# Designing an antibody Fv against propionyl-CoA carboxylase

The target is the mitochondrial-like propionyl-CoA carboxylase alpha chain of Xenia sp. Carnegie-2017, or possibly one domain of it.

Target sequence: MNETQNNYSRNMKEKPKEDLTPFLDSPMPGTVISVTCEPGQEVAEGQEVCVVEAMKMQNSLCVQKSGRIKKVNCKPGDKILEGDRLIELE

Starting heavy chain (HC) and light chain (LC), each numbered sequentially: VH: EVQLVESGGNLVQPGGSLRLSCEVSGFTFEEDLYSWVRQAPGQGLEWLSIIARKDSAKYAESVKDRFTISRPDSKNTLYLQMNSLRAEDTGTYFCARSDIDEASGIDVWGQGTTVTVSS VL: DIQMTQSPSSLSASVGDRVTITCQASQDVILFLNWYQQKPGKAPKLLIYGASSLHTGVSSKFSGSGSGTHFTLTISSLQPEDIATYYCQQSYRSSRSFGGGTKVEIK

The predicted pose of the binder on its target:
């Protein structure tokens, strides 16, 4: 790394990270097939926590950030619409 | 056999309110999707709202601040509360059932109830 | 919201003709596309769901095809009982919007 790049990096402040608790919302209408998490559970980024079936295709829904499950708003068999809030992280 | 019967359509003045009812028979109310669809005289179909579970509802942008869909757990009745009515809300209002396994296609329709908004 | 554009808005055809109606979505709706028939003075009737699946009790002269943003409804041999207005509807997003309709008549 040359000196100019080093000076630029040192003078840049990192923007504050958004402190949003990620929600896992359904991307489409469908039926909940499985829920593989519980309130209080620690989950890793990319971990599957719910499967939704639409048009006979199963869609694995994964958390986008590591964290702890705060609330589970769905159960197997539930009919859901796009945008429905299925899983809440702390 | 599922049957849907709408009621509550009436003549109202602009700015008024009206509550439509849809009696639902012949099925398990909890598991189906329900919609309201309207049709102005001589015009096409306009989707207004859908409800999947008591707390899961969606609305067309044209009505989302004025209309409320509800399905009380203890009743086989679907409601549409319409507030701040306008002349353009005039039309026939259909209660409708969708099956999520049929791409949420509307497979059962009521016969409709007529709402007229006029001075 | 997803806009659904149907064409033509009306058509006139002879008994026995093959009729094709098209529906264009402004955004990808995958296969969440349904077709309805509405005869004058009556509630609509579901014909095709999920782009191409025939609803129970509907004549096989109706067929649907397409995916994504472009869909077609075909009536294989037009008969007097098929005089109606036909609507497409996307059921992928909360707006669940209908197309403007296609009025089909016999000339």
């Amino acid at each position: 790394m040359n000196e100019t790049q080093n000076n630029y990096s040192r003078n840049m402040k990192e923007k504050p990270k958004e402190d949003l608790t990620p929600f896992l919302d359904s991307p489409m209408p469908g039926t909940v097939i499985s829920v593989t998490c519980e309130p209080g559970q620690e989950v890793a980024e990319g971990q599957e926590v719910c499967v939704v079936e639409a048009m006979k295709m199963q869609n694995s829904l994964c958390v986008q950030k590591s964290g702890r499950i705060k609330k589970v708003n769905c159960k197997p068999g539930d009919k859901i619409l796009e945008g429905d809030r299925l899983i809440e992280l702390e | 056999e599922v049957q849907l019967v709408e009621s509550g359509g009436n003549l109202v003045q602009p700015g008024g309110s009206l509550r439509l009812s849809c009696e639902v028979s012949g099925f398990t109310f909890e598991e189906d999707l329900y919609s309201w669809v309207r049709q102005a005289p001589g015009q096409g179909l306009e989707w207004l709202s859908i409800i999947a579970r008591k707390d899961s509802a969606k609305y067309a942008e044209s009505v989302k601040d004025r209309f409320t869909i509800s399905r009380p757990d203890s009743k086989n009745t679907l409601y549409l509360q319409m507030n701040s009515l306008r002349a353009e809300d005039t039309g026939t209002y259909f209660c409708a059932r969708s099956d999520i396994d049929e791409a949420s296609g509307i497979d059962v329709w009521g016969q409709g109830t007529t709402v007229t908004v006029s001075s | 919201d997803i806009q659904m554009t149907q064409s033509p808005s009306s058509l006139s055809a002879s008994v026995g003709d093959r009729v094709t109606i098209t529906c264009q979505a402004s955004q990808d709706v995958i296969l969440f596309l349904n077709w309805y028939q509405q005869k004058p003075g009556k509630a609509p009737k579901l014909l095709i769901y999920g782009a191409s699946s025939l609803h129970t009790g509907v004549s096989s002269k109706f067929s649907g095809s397409g995916s994504g943003t472009h869909f077609t409804l075909t009536i294989s041999s037009l008969q007097p009982e098929d005089i109606a207005t036909y609507y497409c509807q996307q059921s992928y997003r909360s707006s669940r919007s209908f197309g403007g309709g296609t009025k089909v008549e016999i000339k």

All structures here are computed rather than measured, so read every change in binding as a prediction.

## Mutant 1

HC changes E to Y at position 31 and S to V at 104; LC changes G to Y at 50 and Y to K at 92. The first three originally graze target K79, P29 and M55, respectively, while LC Y92 rests against target M28. Would these substitutions alter predicted binding?

Result: Yes, it weakens, so the starting design remains the parent. HC Y31 makes a backbone hydrogen bond with target K79, and HC V104 and LC Y50 pack more closely. However, packing against target M28 and hydrogen bonds to the P27 and E82 backbones are lost, perhaps outweighing the gains.

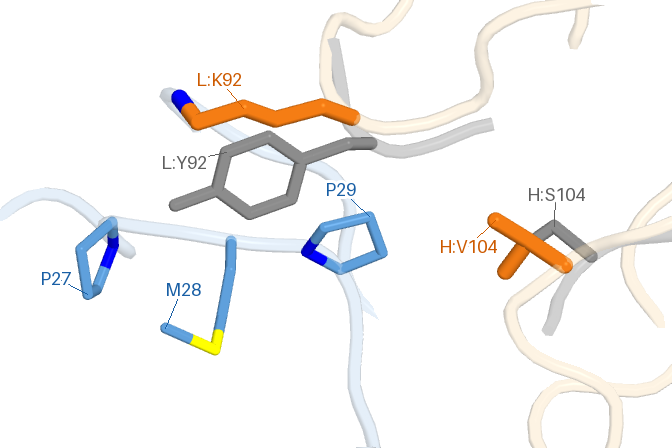
LC Y to K at 92 and HC S to V at 104, with old side chains gray, new ones orange, and target P27, M28 and P29 blue. Here and below, any dashes link polar atoms that lie close in one sampled model; the text counts only contacts that most of the models share.

## Mutant 2

HC changes L to N at position 33 and S to H at 56; LC changes I to M at 30 and L to P at 31. HC S56 hydrogen-bonds to target D84, and LC L31 contacts target M55. Is this mutant expected to bind worse?

Result: Yes, far worse. No reliable bound arrangement emerges, so contacts cannot identify the cause.

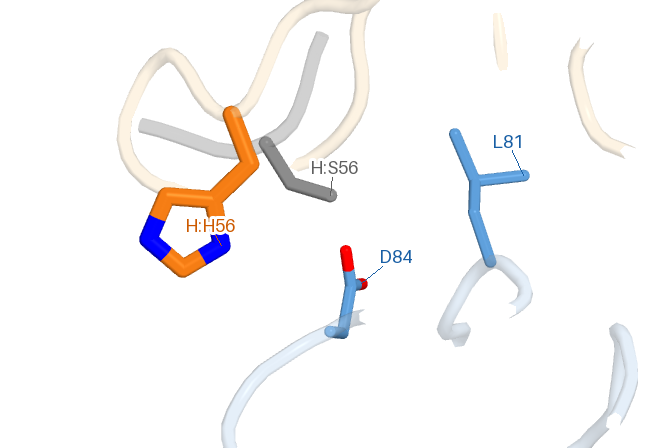
HC S to H at 56, overlaid on the parent beside target L81 and D84.

## Mutant 3

HC changes R to Q at position 53 and I to D at 100; LC changes L to W at 31 and F to Y at 32. HC R53 forms salt bridges with target D78 and D84, HC I100 covers target P29, G30 and K79, and both LC residues meet target M55. Is this a stronger or weaker predicted binder?

Result: A much weaker one, which cannot be placed with confidence. Burying a charge at HC 100 may contribute, as may removing the salt bridges.

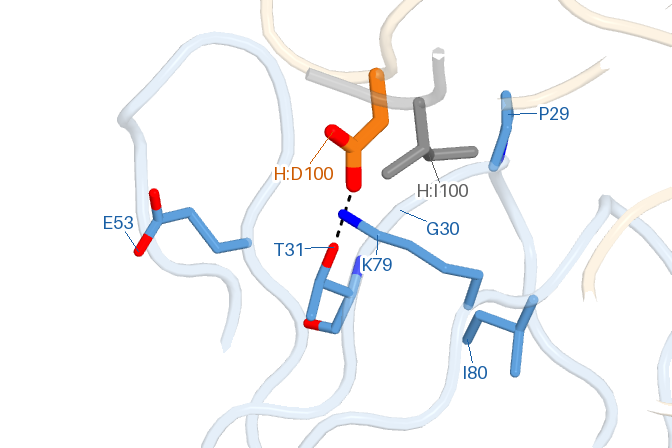
HC I to D at 100, near target P29, G30 and K79.

## Mutant 4

HC changes L to F at position 33, R to Q at 53 and D to E at 101; LC changes S to H at 91. Apart from salt-bridging HC R53, these residues only brush the target. Would modelled binding differ?

Result: Yes, it is far weaker, with no dependable placement. Losing HC R53 is again a suspect, though never tested alone.

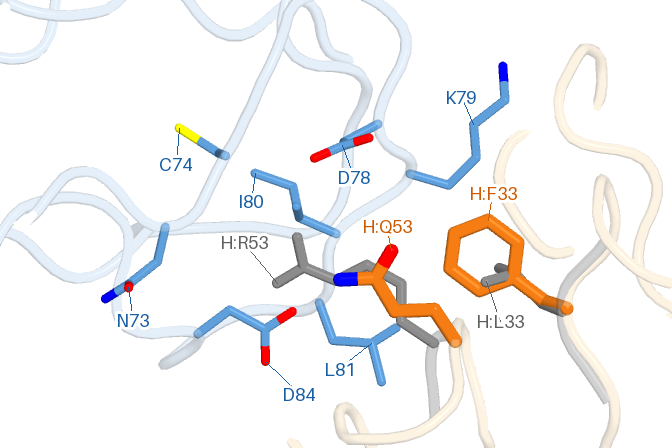
HC R to Q at 53 and L to F at 33, overlaid near target D78, K79 and D84.

## Mutant 5

HC changes L to F at position 33, which grazes target K79; LC changes I to S at 30, which lacks a stable contact. Is predicted binding going to suffer?

Result: No, it is about equal, and the parent stays. HC F33 packs against target K79 and L81, while HC I100 loses target K79, suggesting a trade of contacts.

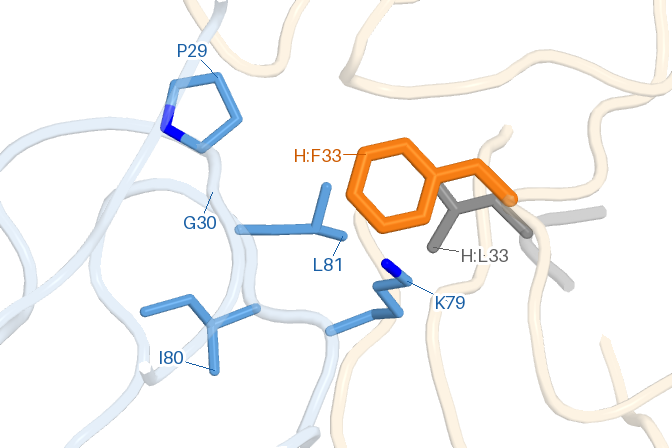
HC L to F at 33, beside target K79 and L81.

## Mutant 6

HC changes Y to F at position 34, S to T at 56 and K to R at 58; LC changes Y to K at 92. HC S56 and K58 engage target D84, with K58 also reaching target L81 and E82; LC Y92 meets target M28. Should we expect a stronger binder or a weaker one?

Result: Neither; predicted binding is equivalent, and the parent stays. The binder shifts and HC T56 loses its contact, but HC R58 keeps the polar bonds to target E82 and D84. LC F32 gains target M28 and A54, possibly compensating.

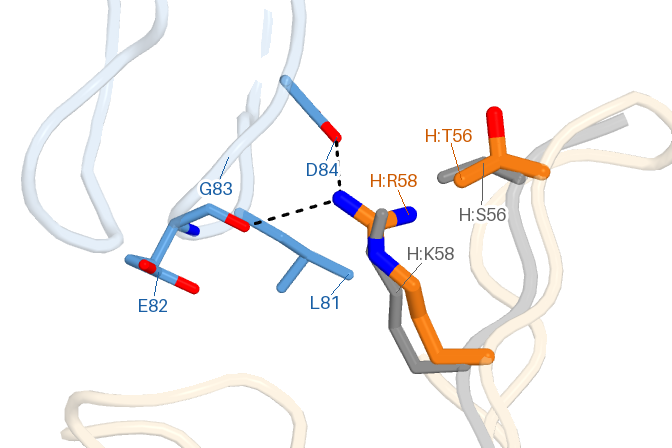
HC K to R at 58 and S to T at 56, overlaid near target E82 and D84.

## Mutant 7

HC changes K to R at position 54, which has no lasting contact, and S to A at 104, which skims target P29. Would this pair change predicted binding?

Result: Yes, it strengthens, and this mutant becomes the parent. Neither new residue holds the target steadily, so the effect may be indirect. LC F32 gains target M28 and A54, while HC K58 trades its salt bridge with target D84 for packing against E82.

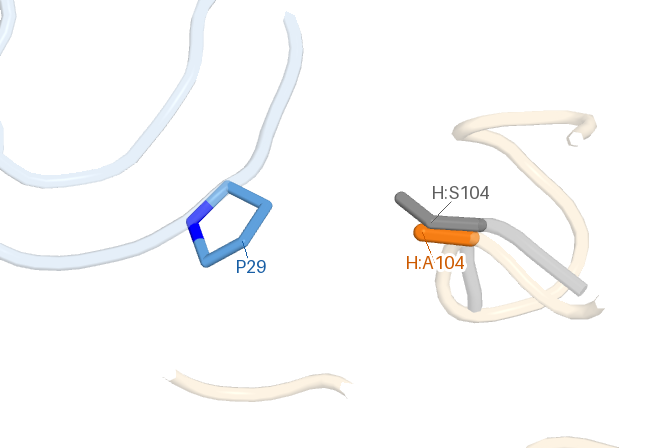
HC S to A at 104, near target P29.

## Mutant 8

HC changes R to M at position 53, K to M at 58 and I to E at 100; LC changes R to N at 93. In order, the old residues engage target D84, L81/E82, P29/G30/K79 and the P27 backbone. Is the mutant predicted to bind worse?

Result: Yes, far worse, without a trustworthy complex. As in mutant 3, an acid at HC 100 accompanies the loss of HC R53, so their effects cannot be separated.

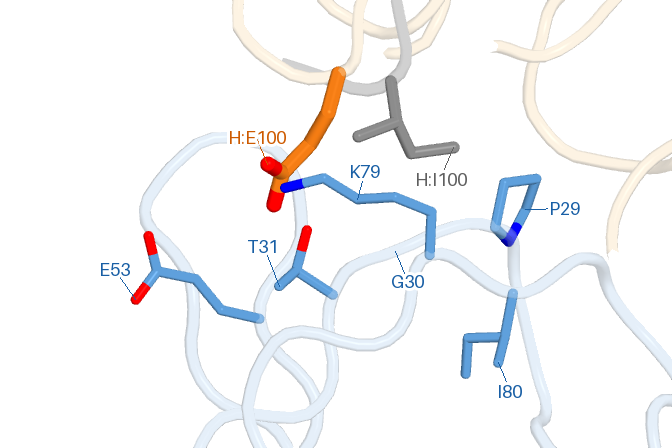
HC I to E at 100, overlaid near target P29, G30 and K79.

## Mutant 9

HC changes R to G at position 54 and K to R at 58; LC changes L to F at 31 and S to L at 95. Only HC K58 (target L81 and E82) and LC L31 (target M55) make steady contacts. Which describes the modelled mutant, stronger or weaker?

Result: Weaker. LC F31 adds target M57, HC R58 pairs with target D84, and LC R93 replaces R96 as the salt-bridge partner of target E82. These contacts do not explain the decline; glycine may loosen CDR-H2.

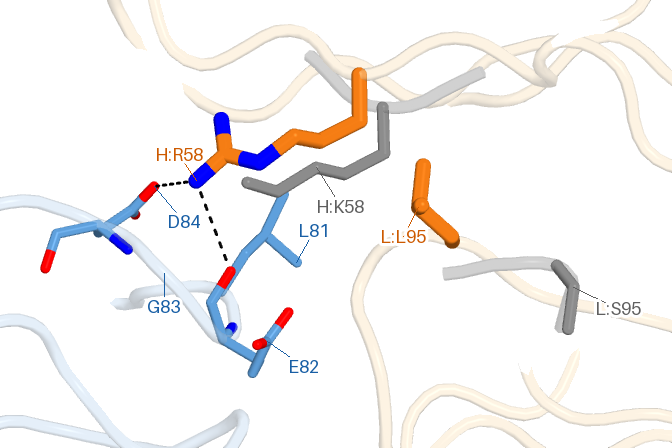
HC K to R at 58 and LC S to L at 95, with target L81, E82 and D84.

## Mutant 10

HC changes L to V at position 33, A to F at 52 and K to L at 58, all touching target L81. LC changes Y to D at 92, against target M28. Would predicted affinity move?

Result: Yes, it falls sharply, and the placement becomes uncertain. Crowding around target L81 or adding an acid near target E82 could be responsible.

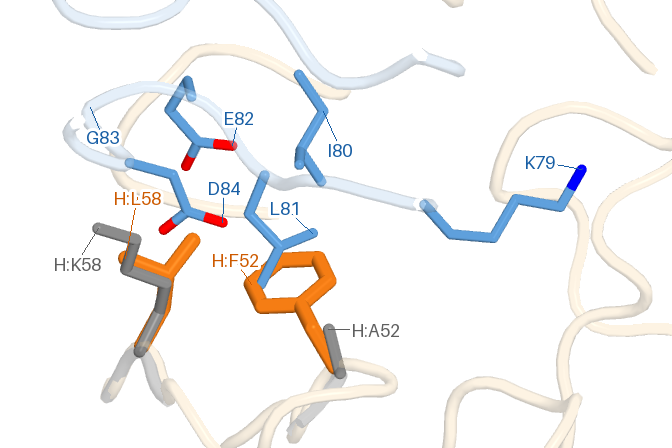
HC K to L at 58 and A to F at 52, overlaid around target L81 and E82.

## Mutant 11

HC changes L to P at position 33, which leans on target L81. Is proline expected to bind worse?

Result: No, about equally, and the parent stays. Its nonpolar ring still meets target L81, apparently standing in for leucine.

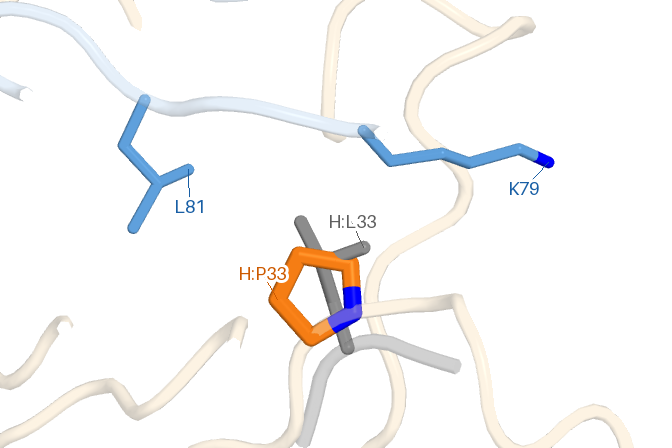
HC L to P at 33, beside target K79 and L81.

## Mutant 12

LC changes S to N at position 53, a CDR-L2 site without steady target contact. Is the predicted binder stronger or weaker?

Result: Neither, so the parent stays. Asparagine also finds no partner, which probably explains the indifference.

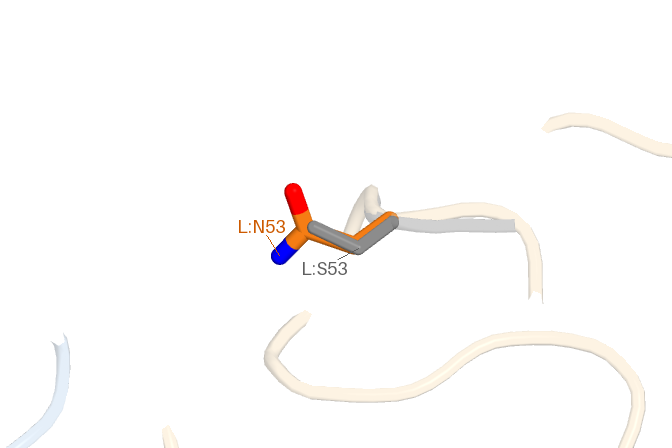
LC S to N at 53, overlaid, with no target residue close enough to draw.

## Mutant 13

HC changes L to P at position 33 and D to N at 99; LC changes L to F at 31 and Y to K at 92. HC D99 has no stable contact; the others meet target L81, M55 and M28, respectively. Would computed binding differ?

Result: Yes, it is stronger, and all four substitutions carry forward. The binder shifts, with LC F31 spanning target A54, M55 and M57. HC D32 forms a salt bridge with target K79, HC A104 meets target P29, and LC Y49 meets target M55. Broader nonpolar packing may help, but LC F31 also appears in mutant 9, so credit belongs to the combination.

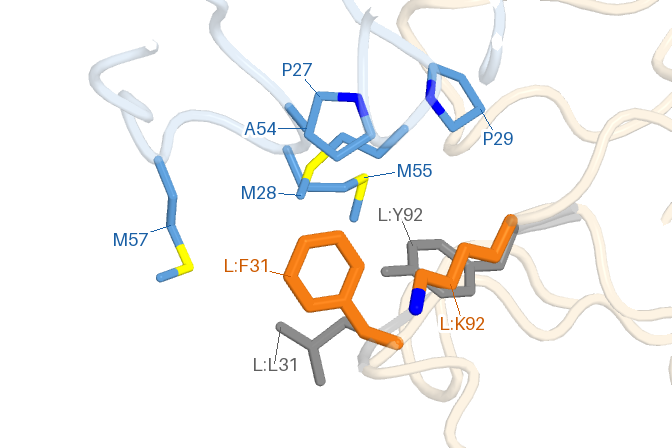
LC Y to K at 92 and L to F at 31, with target M28, A54, M55 and M57.

## Mutant 14

HC changes R to T at position 54 and A to I at 104. In this parent, HC R54 forms a salt bridge with target D78, and HC A104 sits against target P29. Is predicted binding going to be worse?

Result: Yes, far worse. HC T54 loses the bridge, although HC R53 picks up target D78. HC I104 retains target P29, but HC P33 loses target L81. The missing arginine, the added bulk or both may be responsible.

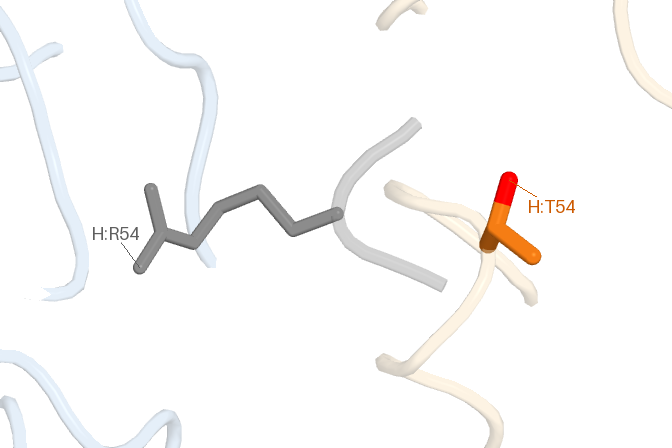
HC R to T at 54, overlaid, with no target residue close enough to draw.

## Mutant 15

LC changes R to Q at position 96. Initially paired with target E82, this arginine now only grazes target L81. Would the substitution affect predicted binding?

Result: Yes, it strengthens, and the substitution is kept. LC Q96 makes no steady contact, and LC R93 loses its salt bridge with target E82, so contacts do not explain the gain. Removing a poorly paired charge is one possibility.

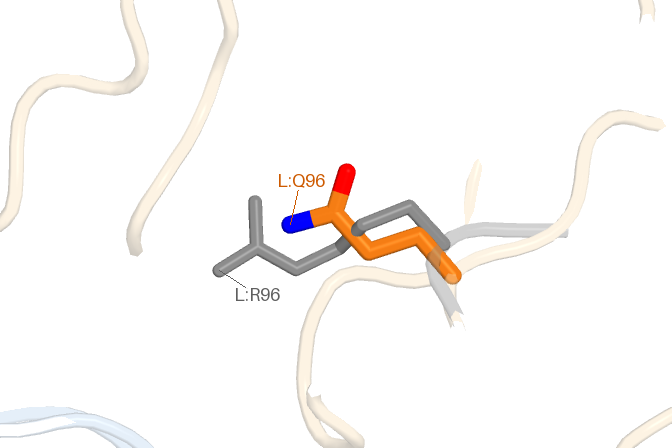
LC R to Q at 96, overlaid, with no target residue close enough to draw.

## What the predictions favor

Mutant 15 is the best design, predicted to bind far better than the start. It carries HC P33, R54, N99 and A104, with LC F31, K92 and Q96.

Final sequence: VH: EVQLVESGGNLVQPGGSLRLSCEVSGFTFEEDPYSWVRQAPGQGLEWLSIIARRDSAKYAESVKDRFTISRPDSKNTLYLQMNSLRAEDTGTYFCARSNIDEAAGIDVWGQGTTVTVSS VL: DIQMTQSPSSLSASVGDRVTITCQASQDVIFFLNWYQQKPGKAPKLLIYGASSLHTGVSSKFSGSGSGTHFTLTISSLQPEDIATYYCQQSKRSSQSFGGGTKVEIK

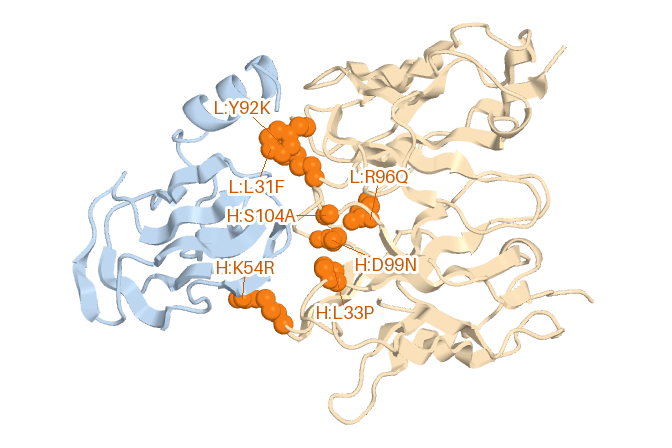
The final complex, with the target pale blue, the binder pale orange and substituted side chains as orange spheres.

The predictions favor nonpolar cover for the target's methionine-rich surface. Aromatic LC F31, F32 and Y49 together cover target M28, P29, A54, M55 and M57, assisted by small HC A103 and A104. Hydrophobic HC I100 lies against target G30 and K79, while HC P33 and I50 meet target L81.

The charged patch appears to suit complementary partners: HC R54 for target D78 and D84, and acidic HC E30 and D32 for target K79. LC S94 hydrogen-bonds to target E82. At LC 96, neutral glutamine is favored in a parent whose arginine has lost its salt bridge.

Changes to avoid are less certain, because they come in groups. The predictions disfavor mutants that put acids at HC 100, enlarge HC 52, place branched side chains at HC 104, make HC 58 nonpolar, or remove the arginine at HC 53 or 54.